# Mutating a nanobody against YwnA

The target was YwnA, a putative bacterial helix-turn-helix transcriptional regulator: MKTNSRFAFAVHILTMLAISDSKRMPSDFIAESAKTNPVIIRRVMLLLEKAGLITSQTGARGGAMLICKPKDITLLDVYNAVENVSIFSLHPNMPNPKCPVGKNIQNLLSDVFIKAELAMKEVLEAATIEQIKLAITKKT

The starting binder was this nanobody: QVQLVESGGGLVRTGGSLRLSCAASGSDSSIAIVKWYRQAPGLQREWIATIFRDNSQYYASSVEGRFTGSRENEETVYLYLNNLEPEDTAVYYCEVRLRGSGQSYWGQGTQVTVSS

Structure prediction before any mutation:
């Protein structure tokens, strides 16, 4: 599973829980909606529970539910719960300092990467699970 | 209505330190992002730092290692300015974005003056 897929599954899970409004929802039901293996849903649920966004219970009447109100869960909260690596990486080798490109490229790229990461995080912070829930219910 | 107050500026000698604060009031939402800028006389406003709610922090290369952000609580964020140089003389501004909002709020600015 690619790291980008974890974020999308996480948003899918949280949106379904927000719609269920305090009723527990089993991972099998969520997996059917996302058309994926329940094991993948449970893996993402573990990350979300570790981050304090959901609580889960085992057993026949078990399942997951939100701990937080949907309006208090930003997409940046979700991103941070399931992703832990920078989008961009410098190459792993020490560049040749006697080459003008080798001497300077890592600092220049690092500045660009910071700006890109800031822009992405600012967009995700402006969006909430509540907004996604409301956008879906307006279409239905 | 959201109101922002920057404070903590003042006159300091080269090598000195200051603590700036950015405090928000008048909203039910907590601060999600604080961005710090400065504007020296005759120059354009310069981004210097961004501090997210999870305390991840990003700095312009001109201040990295000398300036450090810290979140006090849901309404107040600090910026610690260390090893100040005369080139750091500017009006410092905070821009705040509240949780789940794309709207920015700006403070009035606080003057920092670094003398030789």
């Amino acid at each position: 599973m690619k790291t980008n897929s974890r974020f999308a599954f996480a948003v899918h899970i949280l949106t379904m829980l927000a719609i269920s409004d305090s009723k527990r929802m089993p991972s099998d039901f969520i997996a059917e909606s996302a058309k994926t293996n329940p094991v993948i849903i449970r893996r993402v649920m573990l990350l979300l529970e570790k981050a304090g966004l959901i609580t889960s219970q085992t057993g026949a009447r078990g399942g997951a539910m939100l701990i937080c109100k949907p309006k208090d869960i930003t997409l940046l909260d979700v991103y941070n719960a399931v992703e832990n690596v920078s989008i961009f990486s410098l190459h792993p080798n020490m560049p040749n300092p006697k080459c003008p490109v080798g001497k300077n490229i890592q600092n220049l790229l690092s500045d660009v990467f910071i700006k890109a990461e800031l822009a992405m995080k600012e967009v995700l912070e402006a969006a909430t699970i509540e907004q996604i829930k409301l956008a879906i219910t307006k279409k239905t | 209505q959201v109101q922002l107050v920057e404070s903590g500026g003042g006159l300091v000698r080269t090598g000195g330190s200051l603590r700036l604060s950015c405090a928000a009031s008048g909203s039910d939402s907590s601060i999600a992002i604080v961005k710090w800028y400065r504007q020296a006389p005759g120059l354009q406003r310069e981004w210097i730092a961004t501090i997210f709610r999870d305390n991840s922090q990003y700095y312009a290369s001109s201040v990295e290692g000398r300036f450090t952000g810290s979140r006090e609580n849901e309404e107040t964020v600090y910026l610690y300015l260390n090893n100040l140089e005369p080139e750091d003389t500017a009006v410092y501004y905070c821009e705040v974005r509240l949780r789940g909002s794309g709207q920015s709020y700006w403070g009035q600015g606080t003057q920092v003056t670094v003398s030789s």

Numbering runs sequentially along each chain, without an antibody scheme. The largely helical target site included a hydrophobic patch (Leu76, Ile114, Leu118), Lys121 and several acids (Asp72, Asp77, Glu117, Glu122, Glu125). All structures and binding effects here are computed estimates that only experiments could confirm.

## Tyr58Asp and Gly100Tyr

The binder's CDR2 Tyr58 lay against target Ile114, Glu117 and Leu118, hydrogen-bonding to Glu117 and Lys121. The backbone of CDR3 Gly100 bonded to target Glu125 and Gln131. Owing to these mutations, the predicted complex weakened greatly. No reliable pose emerged; lost aromatic packing or crowding at position 100 could be responsible.

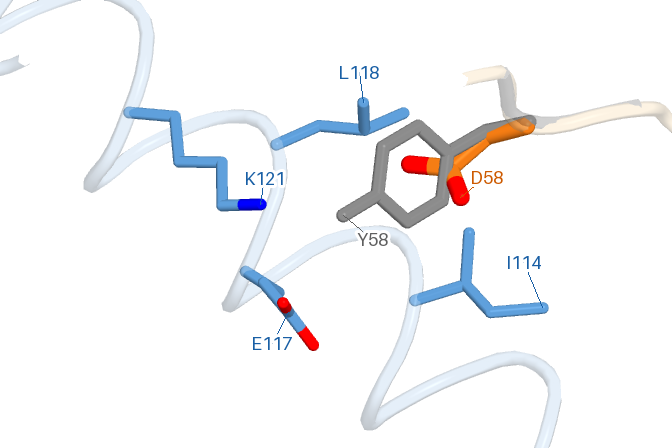
Tyr58Asp laid onto the starting pose near target Ile114, Glu117, Leu118 and Lys121, with the old side chain gray, the new orange and target residues blue. The close-ups each come from a single predicted structure, whose polar contacts are dashed; the text follows the consensus of the predictions, so the two can differ.

## Ala32Gly

In CDR1, Ala32 rested against target Glu125. What Ala32Gly did to predicted binding was strengthen it, making this the best design so far. Glycine only grazed Glu125, but binder Arg53 and Arg99 both engaged target Thr74, and Arg99 switched its salt bridge from Asp77 to Asp72. Removing the methyl group may have let the loops settle closer.

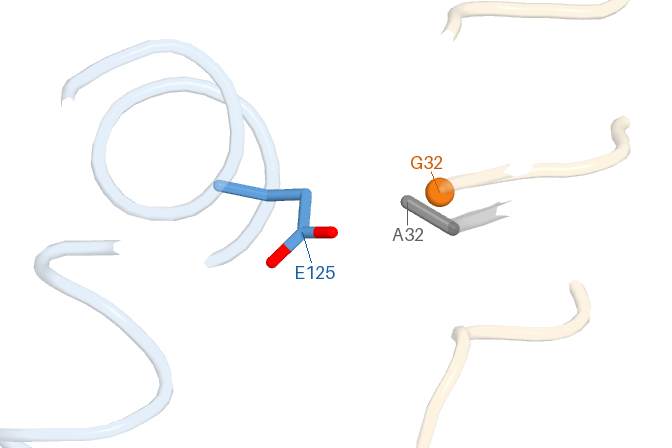
Ala32Gly beside target Glu125.

## Arg53Gly and Ser56Thr

In CDR2, Arg53 formed salt bridges with target Asp77 and Glu125 and a hydrogen bond with Thr74, while Ser56 brushed Lys121. The predicted affinity conferred by these mutations trailed far behind the best design so far. Thr56 still brushed Lys121, but Gly53 made no lasting contact, and binder Arg99 left Asp72 for the abandoned acids. Losing the positive charge was the likelier cause, though it was not isolated.

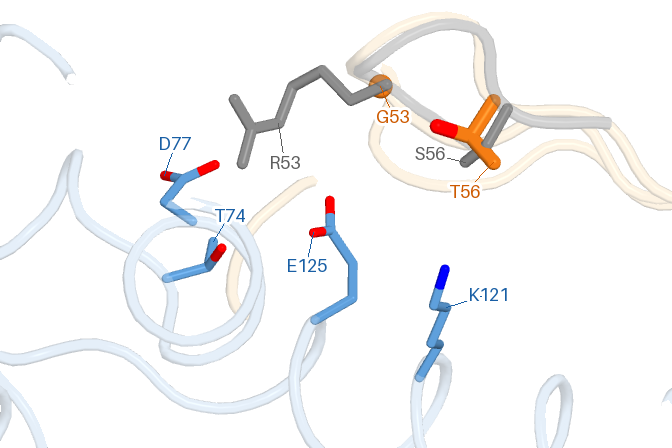
Arg53Gly and Ser56Thr with target Thr74, Asp77, Lys121 and Glu125.

## Gly32Arg and Tyr58Lys

Gly32 skimmed target Glu125, and Tyr58 covered Ile114 and Leu118. With both replaced, the modelled complex weakened sharply and had no dependable pose. Arginine may have been too bulky, or lysine a poor substitute for a flat ring.

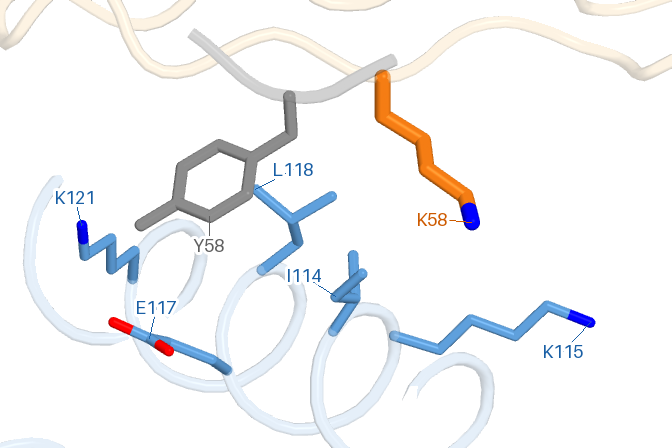
Tyr58Lys among target Ile114, Lys115, Glu117, Leu118 and Lys121.

## Tyr58Asn and Arg97Lys

These mutations replaced Tyr58, on the hydrophobic patch, and CDR3 Arg97, which paired with target Glu122. Their predicted effect was to weaken binding severely. The pose was uncertain. Lysine kept the charge whereas asparagine discarded the ring, suggesting, without proving, that position 58 mattered more.

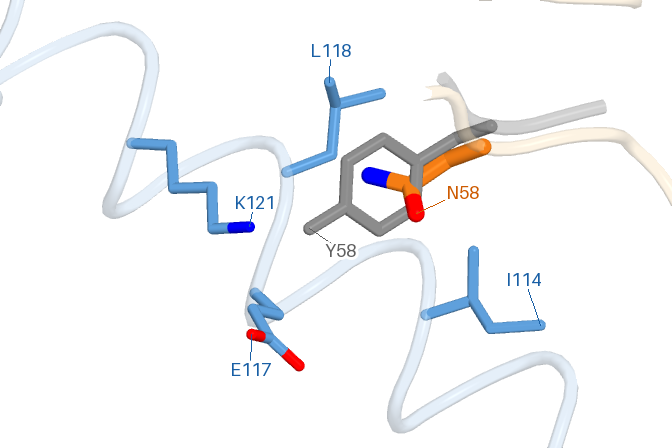
Tyr58Asn near target Ile114, Glu117, Leu118 and Lys121.

## Tyr58His

Here Tyr58, with its packing and its bonds to target Glu117 and Lys121, was changed alone. The computed affinity fell far below the best design so far. Again no trustworthy pose appeared. Histidine is aromatic but smaller and more polar, so the site probably needed tyrosine's combination of a broad ring and a far-reaching hydroxyl.

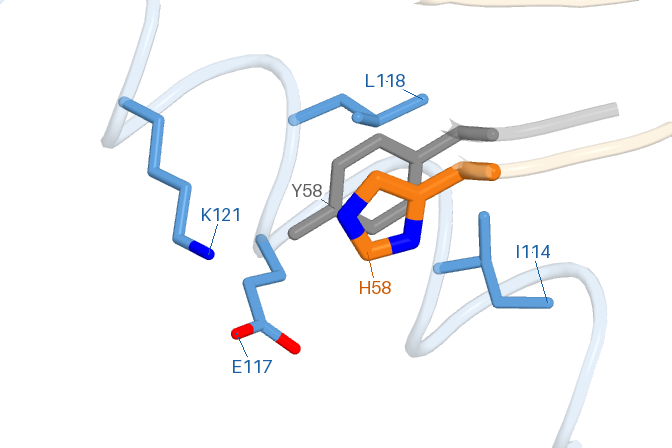
Tyr58His near target Ile114, Glu117, Leu118 and Lys121.

## Arg99Ile

CDR3 Arg99 held target Asp72 through a salt bridge and a bond to its backbone, and leaned on Thr74. Owing to Arg99Ile, the predicted complex became much weaker. Isoleucine made only glancing contacts, while binder Arg53 lost Thr74 and Glu125, and Gly100 lost its backbone bond to Glu125. The long, charged side chain had apparently steadied a whole network.

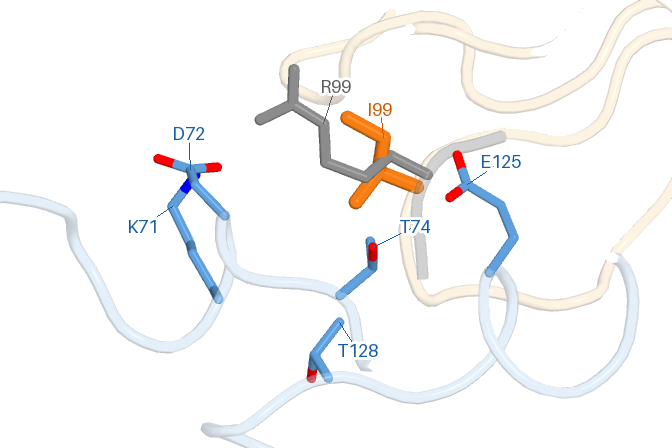
Arg99Ile with target Lys71, Asp72, Thr74, Glu125 and Thr128.

## Ser101Leu

CDR3 Ser101 lightly touched target Glu125 and Ala126. What Ser101Leu did to modelled binding was weaken it. Leucine merely grazed Ala126, and binder Arg53 lost its bond to Thr74. The added bulk may have disturbed the loops without finding a pocket.

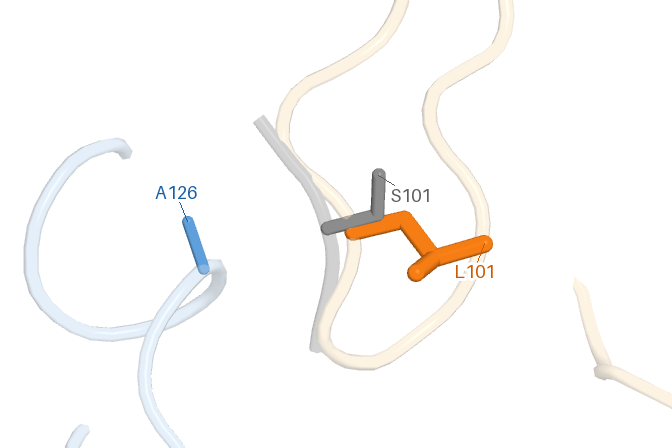
Ser101Leu beside target Ala126.

## Ile33Val

CDR1 Ile33 sat against target Glu122 and Glu125. The predicted affinity conferred by Ile33Val roughly equalled that of the best design so far, which kept isoleucine. Valine reached only Glu125, suggesting that the packing on Glu122 contributed little.

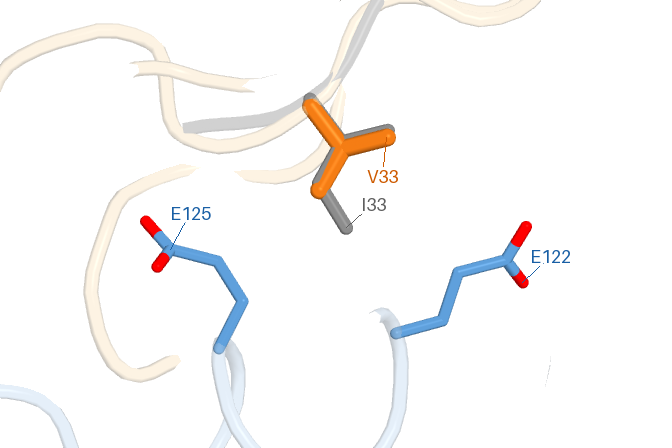
Ile33Val beside target Glu122 and Glu125.

## Ile33Arg and Thr50Asn

Ile33 touched target Glu122 and Glu125, and CDR2 Thr50 lay on Leu118. Owing to this pair, the computed complex weakened greatly. Arg33 gained a salt bridge and Asn50 a hydrogen bond, both with Glu122. However, binder Arg53 lost Thr74 and Glu125 and took over Arg99's bond to the Asp72 backbone. The new polar contacts perhaps cost more in rearrangement than they returned.

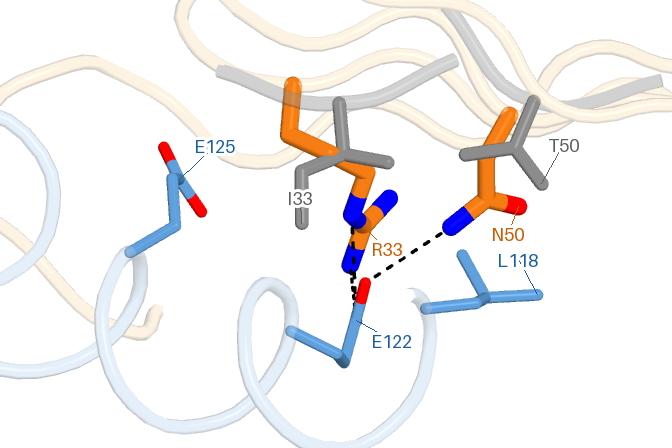
Ile33Arg and Thr50Asn with target Leu118, Glu122 and Glu125.

## Asn55Gly and Gly102Ala

CDR2 Asn55 had no lasting target contact, and CDR3 Gly102 brushed target Ala126. Together the mutations strengthened predicted binding and joined Gly32 in the best design so far. Their own contacts were unchanged, although binder Tyr58 now also packed against Lys121. The contacts hardly explain the gain; loop shape may have mattered, and neither mutation can be credited alone.

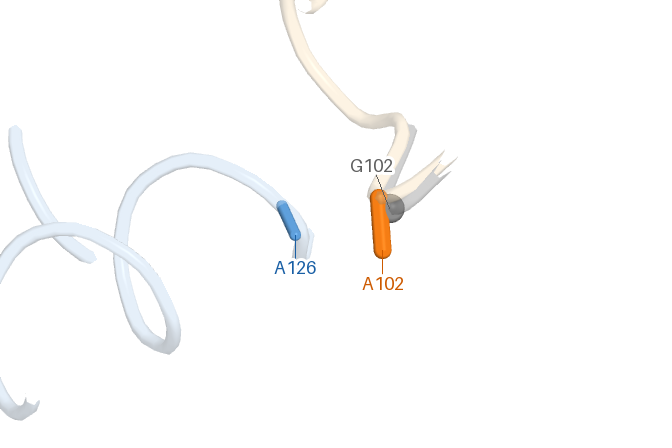
Gly102Ala beside target Ala126.

## Gly32Lys

Gly32 had only a faint contact with target Glu125. The expected affinity with Gly32Lys lagged far behind the best design so far. No reliable pose was found. Despite the nearby acid, there was probably no room for a long side chain, consistent with glycine outperforming alanine and with the arginine design.

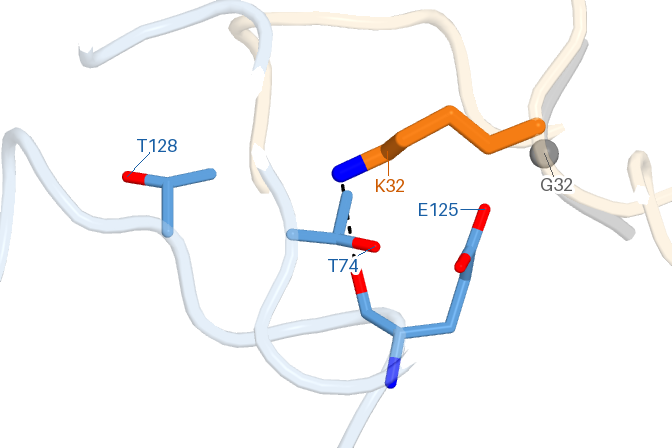
Gly32Lys near target Thr74, Glu125 and Thr128.

## Gly100Ala

Gly100 bonded through its backbone to target Glu125 and Gln131. With Gly100Ala, the predicted complex weakened substantially. Both bonds survived, but binder Arg53 and Arg99 lost Thr74. Even a methyl group may have strained this closely fitted loop.

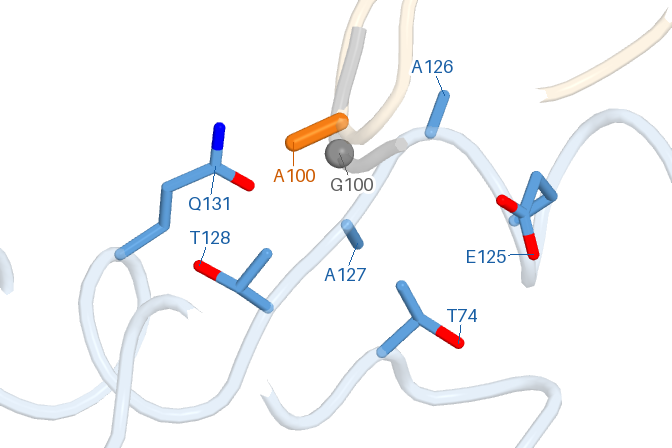
Gly100Ala with target Thr74, Glu125, Ala126, Ala127, Thr128 and Gln131.

## Gly100Ser

Serine next replaced Gly100, the backbone partner of target Glu125 and Gln131. What it did to computed binding was weaken it greatly. Both bonds vanished, binder Arg53 and Arg99 again lost Thr74, and Arg99's salt bridge to Asp72 broke. Taken with alanine and tyrosine, this suggested that the position had no space for a side chain or needed glycine's backbone freedom.

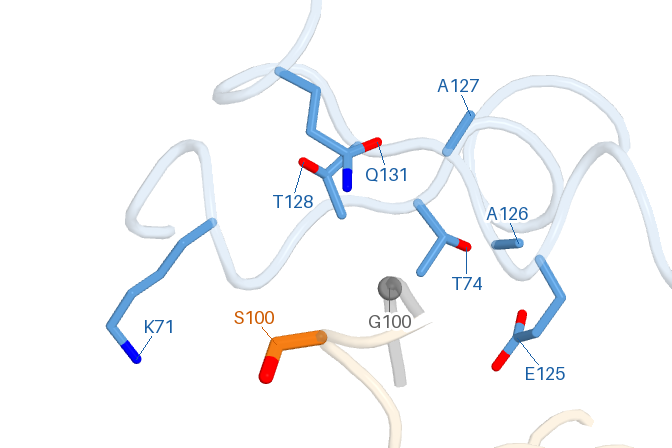
Gly100Ser with target Lys71, Thr74, Glu125, Ala126, Ala127, Thr128 and Gln131.

## Ile33Val with Gly55 and Ala102 in place

Ile33, still against target Glu122 and Glu125, was shortened in the newer background. The predicted affinity about matched the best design so far, and isoleucine stayed. Valine made no persistent contact this time, implying that this packing was dispensable.

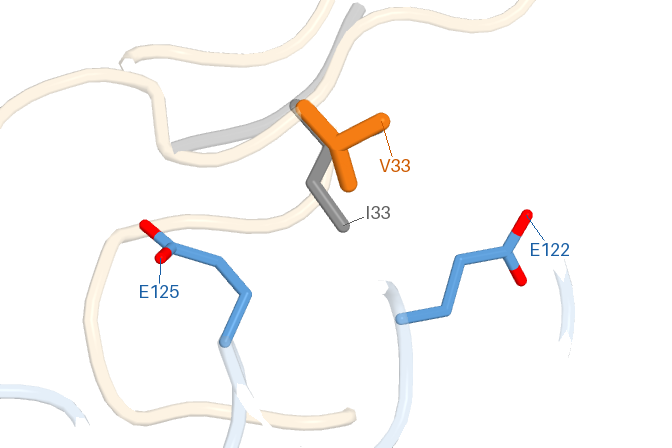
Ile33Val near target Glu122 and Glu125.

## Gly32Ala and Ser101Thr

Gly32 brushed target Glu125, and Ser101 brushed Glu125 and Ala126. Owing to these mutations, the modelled complex weakened. Ala32 rested on Glu125 again, while Thr101 kept serine's light contacts. Binder Ser56 gained a bond to Lys121, and Lys35 lost its packing on Glu122. Reversing the earlier Ala32Gly gain could explain the result, though threonine may have contributed.

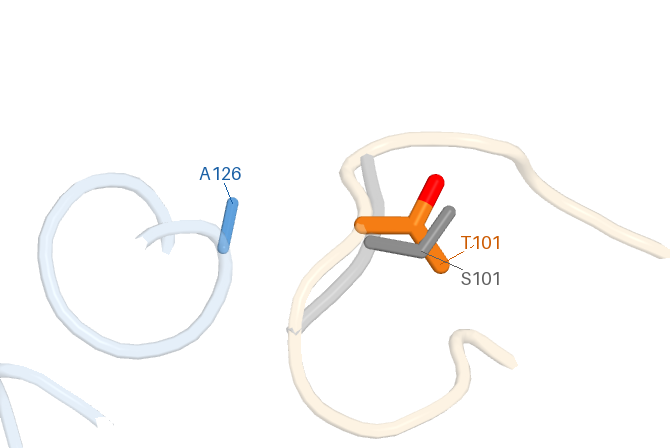
Ser101Thr beside target Ala126.

## What the predictions favor

The best design overall carried Ala32Gly, Asn55Gly and Gly102Ala, and was predicted, with a confident interface, to bind far better than the start: QVQLVESGGGLVRTGGSLRLSCAASGSDSSIGIVKWYRQAPGLQREWIATIFRDGSQYYASSVEGRFTGSRENEETVYLYLNNLEPEDTAVYYCEVRLRGSAQSYWGQGTQVTVSS

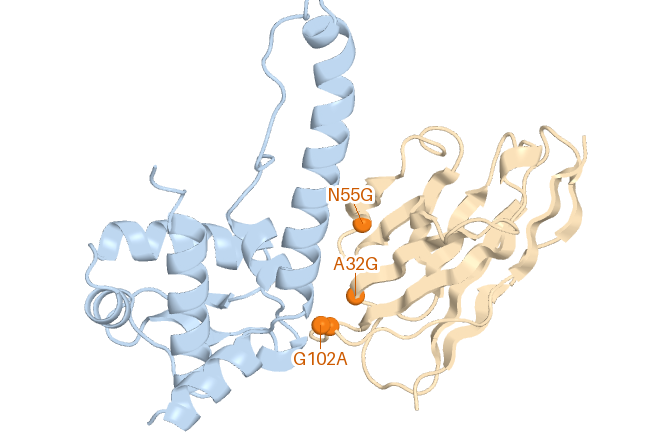
The final complex, with the target pale blue, the binder pale orange and side chains differing from the start as orange spheres.

The predictions favor tyrosine at binder position 58, over target Ile114 and Leu118. Binder Trp47, Thr50 and Phe52 also covered Leu118, though none was tested alone. The acidic surface appears to suit positive charge in particular places: binder Arg53 at Asp77 and Glu125, Arg99 at Asp72, and Lys35 and Arg97 at Glu122.

Near target Glu125, the predictions favor small binder residues: glycine at 32 and 100, and serine at 101. Position 33 tolerated isoleucine or valine. They argue against replacing Tyr58 with polar or charged residues, removing either Arg53 or Arg99, or adding bulk near Glu125, even when it brings a complementary charge.